User: A tryptophan sits on a strand in the middle of this site on crustacyanin-A2 subunit-like, from Macrobrachium nipponense. How does a 91-residue minibinder meet it?

Target sequence: MQKSHGKDSQYSGRWFMTEIIENPYMPMKKCISSKYDLDERQDGFEVTTSGLDANDEHESLQGKIYHTSRFPKGHLHLDFPGVIGSPYKVIETDYENYSCVYSCIDWSGYKTEFGFVFSRTPENEGDATEKCAEVFEKNGVNFDNFVTVPHSSDCDYES

Starting binder: SKKEEIKELLKKFIKDKGKNLTEEEARRLLRLVLELVNGGKKISKEELDKKFKLFLIPFGYTFKKMLKDGETDVDKYYDVAFDMAEYLAEQ

This is the structural model for those sequences.
């Protein structure tokens, strides 16, 4: 579906990860944020996700998330170097405060999954955690599988 | 058969708790499964190398979990490997 261009503009900018389901591709443990820049050629976004790893060293992942017909309706295509091409579902967002994201690839009952609670602020001032906990529970995603991402005044969110 | 060769590699992996499967054996596993998915058609070295880089993390993560869960049924490992190769072939 190519009908989301105005909504893509509203979604763009910086989102802070407040809770995540850990996955084997992300080395970052704290100060994690994603910057979504519009990419009109791909009908989607160029996305930079960065933060600090377990050794407090800066890590950055850059790739694309775009509209596609490859996956079931409502899923974007996540395309990052070294990462298997994955479905990416924004289950719910108000664009201004929170975004609740889930993705899963199933291999005969075993799975690779991603889960993110995004907030427009690192301090979660828009109650993103509480909202996404409700949204995930309503959608059959166990919020107990999420861990909190620490953010502090010392975090540097430059991409 | 390719299916039999695949199962022999997986039996070795399961028996050794994943300790003795070399990179070359993992590449052979992926090659065999991709060729089955592709109707027996051979895969170039360049294409195999690209797909292997994408295969390695899901394979390692998933099969380590299967071993940790005590899964010993080679057919289950075969199904998982086949699903991964099929997914990669569609990329």
């Amino acid at each position: 579906m190519q009908k989301s261009h105005g909504k893509d503009s509203q979604y763009s900018g910086r989102w802070f990860m407040t809770e995540i389901i850990e996955n084997p591709y992300m080395p970052m443990k704290k100060c994690i944020s994603s910057k979504y820049d519009l990419d009109e050629r791909q009908d989607g976004f160029e996305v930079t996700t960065s933060g600090l790893d377990a050794n407090d060293e800066h890590e950055s992942l850059q790739g694309k998330i775009y509209h596609t017909s490859r996956f079931p309706k409502g899923h974007l295509h996540l395309d990052f170097p070294g990462v298997i091409g994955s479905p990416y579902k924004v289950i719910e967002t108000d664009y201004e405060n929170y975004s609740c994201v889930y993705s899963c690839i199933d291999w005969s009952g075993y799975k690779t999954e991603f889960g993110f609670v995004f907030s427009r602020t690192p301090e979660n001032e828009g109650d993103a955690t509480e909202k996404c906990a409700e949204v995930f529970e309503k959608n059959g995603v166990n919020f107990d599988n999420f861990v909190t991402v620490p953010h502090s005044s010392d975090c540097d969110y430059e991409s | 058969s390719k299916k039999e060769e695949i199962k022999e590699l997986l039996k070795k992996f399961i028996k050794d708790k994943g300790k003795n499967l070399t990179e070359e054996e993992a590449r052979r596993l992926l090659r065999l499964v991709l060729e089955l998915v592709n109707g027996g058609k051979k895969i170039s070295k360049e294409e195999l190398d690209k797909k292997f880089k994408l295969f390695l993390i899901p394979f390692g993560y998933t099969f380590k979990k299967m071993l940790k869960d005590g899964e010993t049924d080679v057919d289950k490992y075969y199904d998982v490997a086949f699903d991964m190769a099929e997914y990669l072939a569609e990329q």

Model: That is the target's W107, covered by binder helix 4. Helix 3 runs past the target's P24, Y25 and Y110. Every structure and outcome here comes from a computational model, with nothing measured in an assay. Each candidate is compared with the incumbent, the best design so far.

User: Binder Y87 touches target F71, I84, G85, I105 and W107 and hydrogen-bonds to the G85 backbone. Binder L88 touches target I84. What about Y87L with L88M?

Model: The pair ranks far worse, and the model cannot place the binder reliably. Losing tyrosine's ring and hydroxyl is a plausible cause, though L88M may contribute.

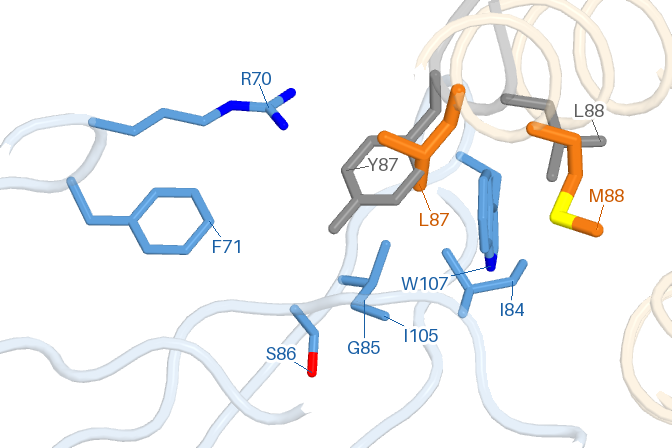
Y87L and L88M near target I84, G85 and W107, with old side chains gray, new ones orange and target residues blue. In every panel, a dashed line is a polar contact in that particular model; the text follows the consensus of the predictions, so the two can differ.

User: Binder M66 rests against target Y110. What does M66R do?

Model: It is predicted to impair binding severely, leaving no trustworthy pose. A charged arginine may be a poor substitute for greasy methionine against that ring.

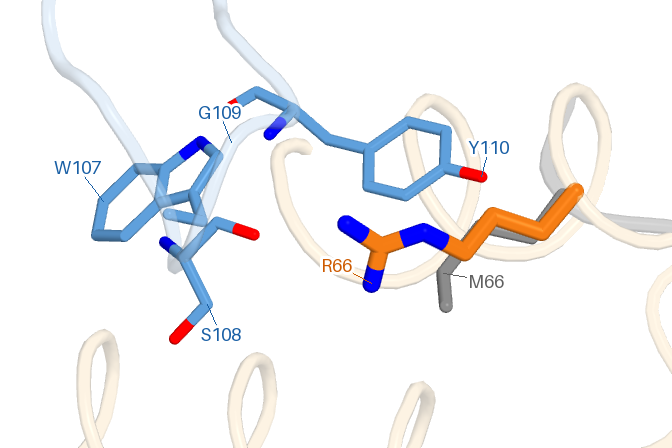
M66R, laid onto the earlier design's pose, near target W107 and Y110.

User: Binder P58 touches target I84, and binder M84 touches W107. How do P58L and M84N fare together?

Model: This candidate is far less likely to bind, by the model, and its placement is uncertain. Short, polar asparagine probably covers the tryptophan poorly, but replacing proline could also reshape helix 3.

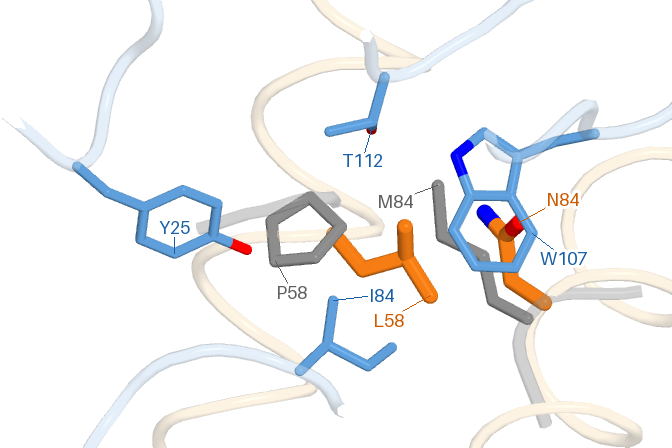
P58L and M84N, laid onto the earlier design's pose, near target I84 and W107.

User: And Y61H, where the binder's tyrosine lies against target P24?

Model: It is predicted to improve binding and becomes the incumbent. Histidine keeps the P24 contact, while binder P58 loses its packing on target I84. A smaller, polar ring may suit this spot, though the contacts don't explain the gain.

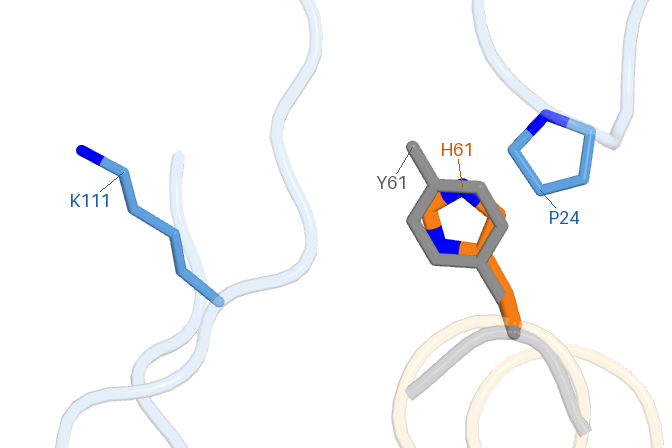
Y61H beside target P24 and K111.

User: Binder V80 sits on target W107. What happens with V80L?

Model: It ranks worse. Leucine still touches W107, but binder D83 no longer does, so the longer side chain may disturb its neighbor's fit.

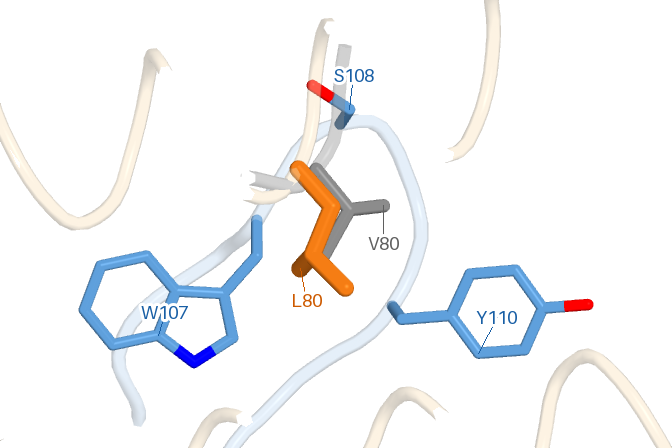
V80L with target W107, S108 and Y110.

User: Binder I57 contacts target P24 and Y25. Does I57L matter?

Model: The mutation is predicted to diminish binding. Both contacts persist, binder P58 gains target Y25, and binder Q91 hydrogen-bonds to the target's G85 backbone. Those changes don't account for the decline, but isoleucine's shape may simply fit better.

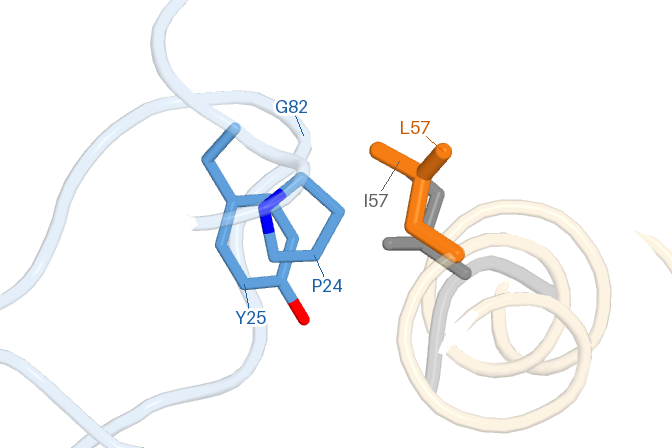
I57L next to target P24 and Y25.

User: What about V80I with Y87K, changing the binder's valine on W107 and its tyrosine bonded to G85?

Model: This candidate is predicted to bind worse. Isoleucine adds target Y110, but lysine keeps only I105 and W107 and loses the backbone bond. Elsewhere, binder P58 reaches W107, D69 hydrogen-bonds to Y110, and E90 forms a salt bridge with target R70. These gains may not repay the missing ring, although neither mutation is tested alone.

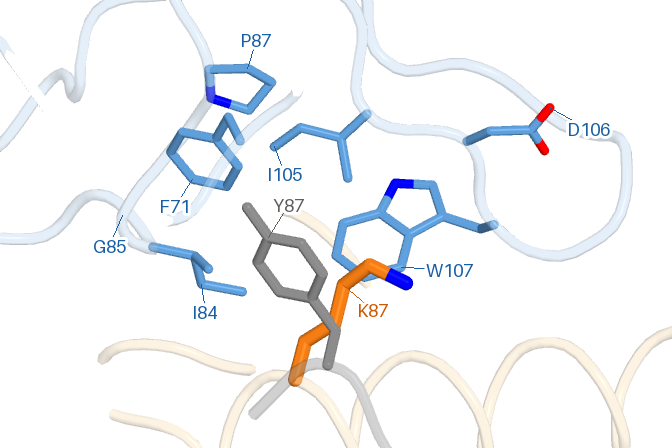
Y87K among target F71, I84, G85, I105 and W107.

User: Binder Q91 only grazes target R70 and G85. What does Q91E change?

Model: The ranking is essentially unchanged, so the incumbent stays. Glutamate forms a salt bridge with R70 and a hydrogen bond to the G85 backbone. At the chain's end, competition from water may cancel their benefit.

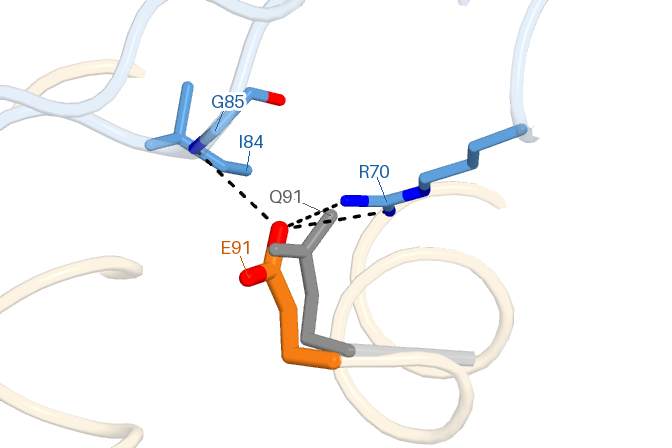
Q91E near target R70 and G85.

User: Suppose those same binder positions, the tyrosine bonded to G85 and the glutamine grazing it, get Y87F and Q91Y.

Model: Predicted binding is greatly impaired. Phenylalanine keeps target F71, I84, I105 and W107 but cannot hydrogen-bond to G85, which Y91 now leans on. Binder E71 gains a hydrogen bond to Y110, while T62 loses that residue. The missing hydroxyl is a likely culprit, though the bulk at 91 could be too.

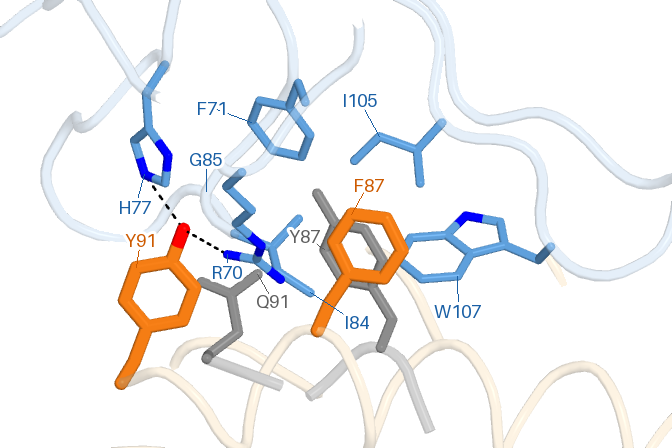
Y87F and Q91Y around target R70, F71, I84 and G85.

User: Binder T62 touches target Y110. How does T62Y do?

Model: It ranks far worse. Tyrosine spans target W107, Y110, K111 and T112, and both it and binder H61 hydrogen-bond to T112. Other contacts rearrange, with binder L54 losing G82, I57 trading P24 for G82, and Y87 losing I105. The large ring seems to push the binder out of position.

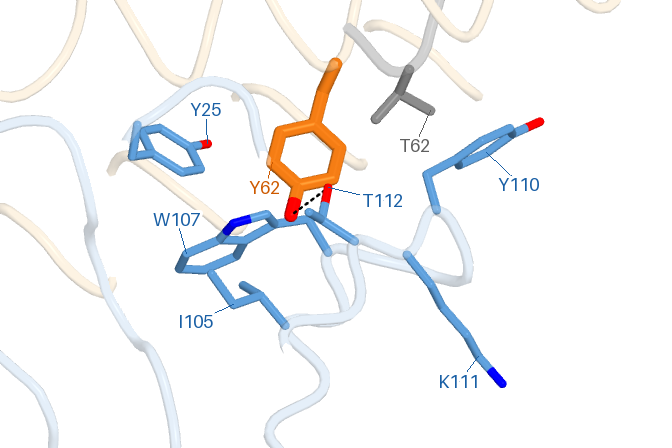
T62Y with target W107, Y110, K111 and T112.

User: Binder P58 now just brushes target Y25, I84, W107 and T112. Binder D83 touches W107 and hydrogen-bonds to target S108's side chain and backbone. What of P58Y with D83F?

Model: The model finds this candidate less likely to bind. Y58 settles against Y25, I84 and T112 and bonds to the I84 backbone. F83 keeps W107 but forfeits both S108 bonds, which may outweigh the added packing, though the two effects can't be separated.

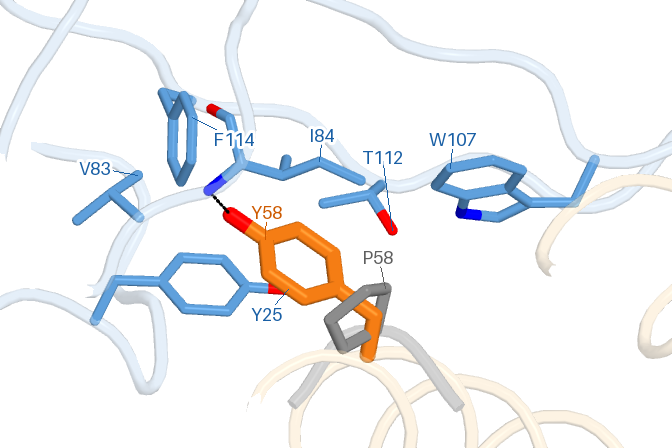
P58Y near target Y25, I84 and T112.

User: Back at binder T62, on target Y110, what does T62I do?

Model: It is predicted to boost binding, and joins H61 in the incumbent. Isoleucine touches target W107, Y110 and K111. Branched like threonine but wholly nonpolar, it probably fills the space without the displacement seen with tyrosine.

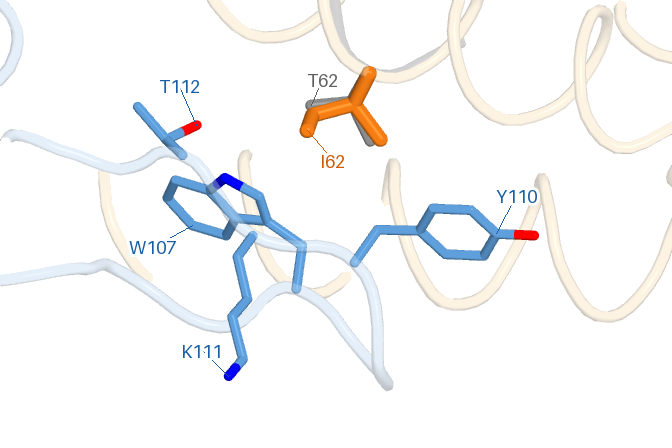
T62I against target W107, Y110 and K111.

User: Neither L21 nor G60 of the binder has a lasting target contact. What about L21S with G60K?

Model: The pair ranks better, and both mutations are carried forward. Neither new residue holds the target, though binder L54 gains target I84. Lysine may steady helix 3 better than glycine, and serine may suit its loop, but the contacts can't say which matters.

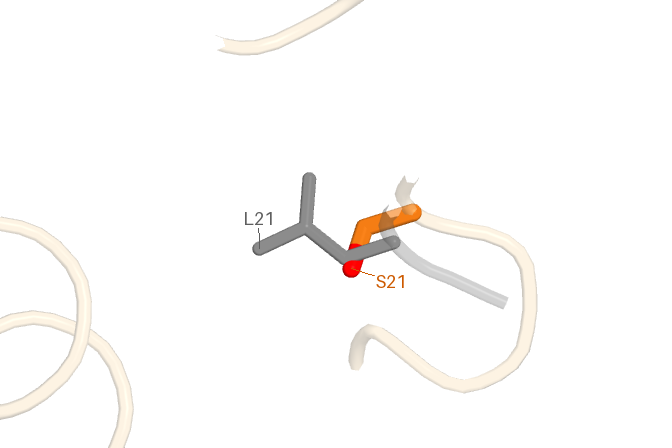
L21S, with no target residue close enough to be drawn.

User: Binder P58 skims target Y25 and T112, and binder H61 rests on P24. How about P58M with H61F?

Model: Together they are predicted to impair binding. Methionine reaches Y25, W107 and T112, phenylalanine keeps P24, and binder I62 loses Y110. Crowding at 58 could be responsible, as could returning to a larger ring at 61.

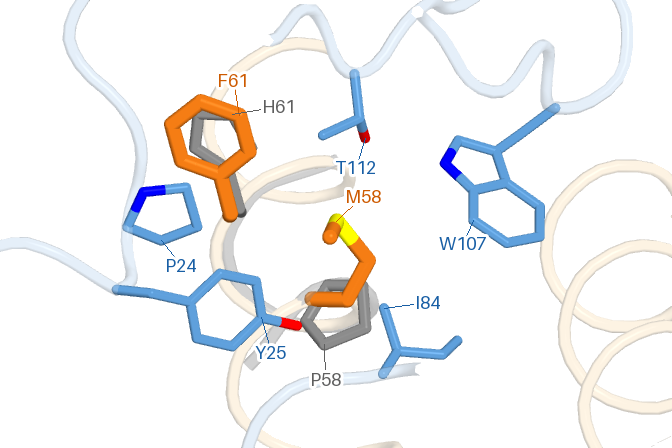
P58M and H61F near target P24, Y25, W107 and T112.

User: Binder M66 touches target Y110, while Y87 touches I84, I105 and W107 and bonds to G85. What do M66Q and Y87M give?

Model: This candidate is predicted to bind far worse. Glutamine still meets Y110, but M87 loses I105 and the G85 bond, and binder L54 slips off I84 despite new contacts elsewhere. Either a more polar residue at 66 or the lost tyrosine could explain it.

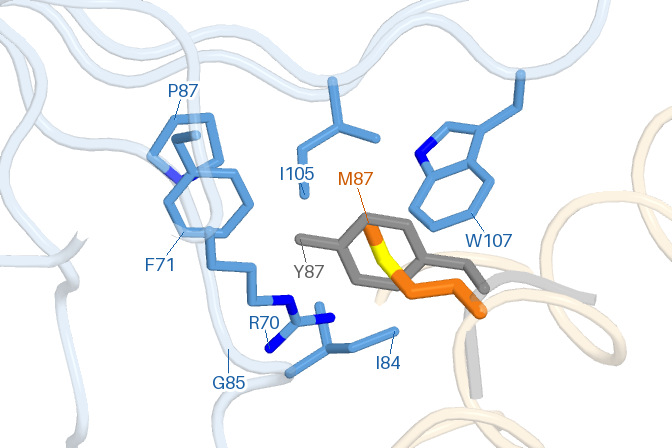
Y87M among target I84, G85, I105 and W107.

User: Which design comes out on top?

Model: The incumbent with L21S, G60K, Y61H and T62I ranks far better than the start, with a confidently predicted interface.

Final binder: SKKEEIKELLKKFIKDKGKNSTEEEARRLLRLVLELVNGGKKISKEELDKKFKLFLIPFKHIFKKMLKDGETDVDKYYDVAFDMAEYLAEQ

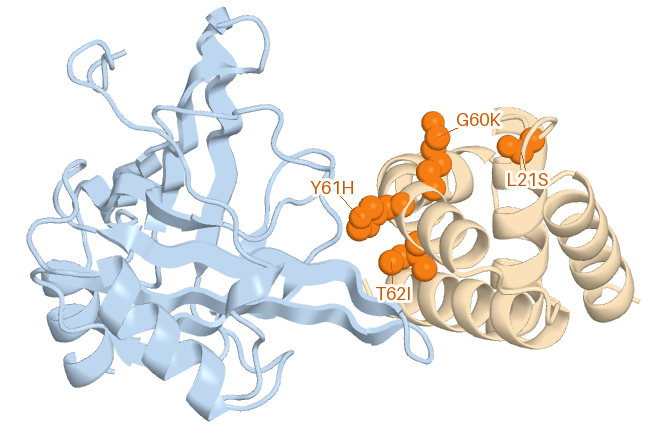
The final complex, target pale blue and binder pale orange, with side chains that differ from the start as orange spheres.

User: What does this target want from a binder?

Model: The predictions favor snug nonpolar cover for target W107 and Y110, supplied by binder I62, M66, V80 and M84, with K65 and K76 also against Y110. Binder L54 and L88 cover target I84, while I57 and a compact H61 meet P24.

They also favor keeping the polar anchors, binder D83 bonded to target S108 and Y87 to the G85 backbone. Every candidate replacing Y87 ranks lower, although each carries a second mutation.

The model disfavors a large ring at 62, arginine at 66 and leucine at 57 or 80. Larger residues at 58 also fare poorly, though they appear only in pairs. Here, fit seems to matter more to predicted binding than extra contacts do.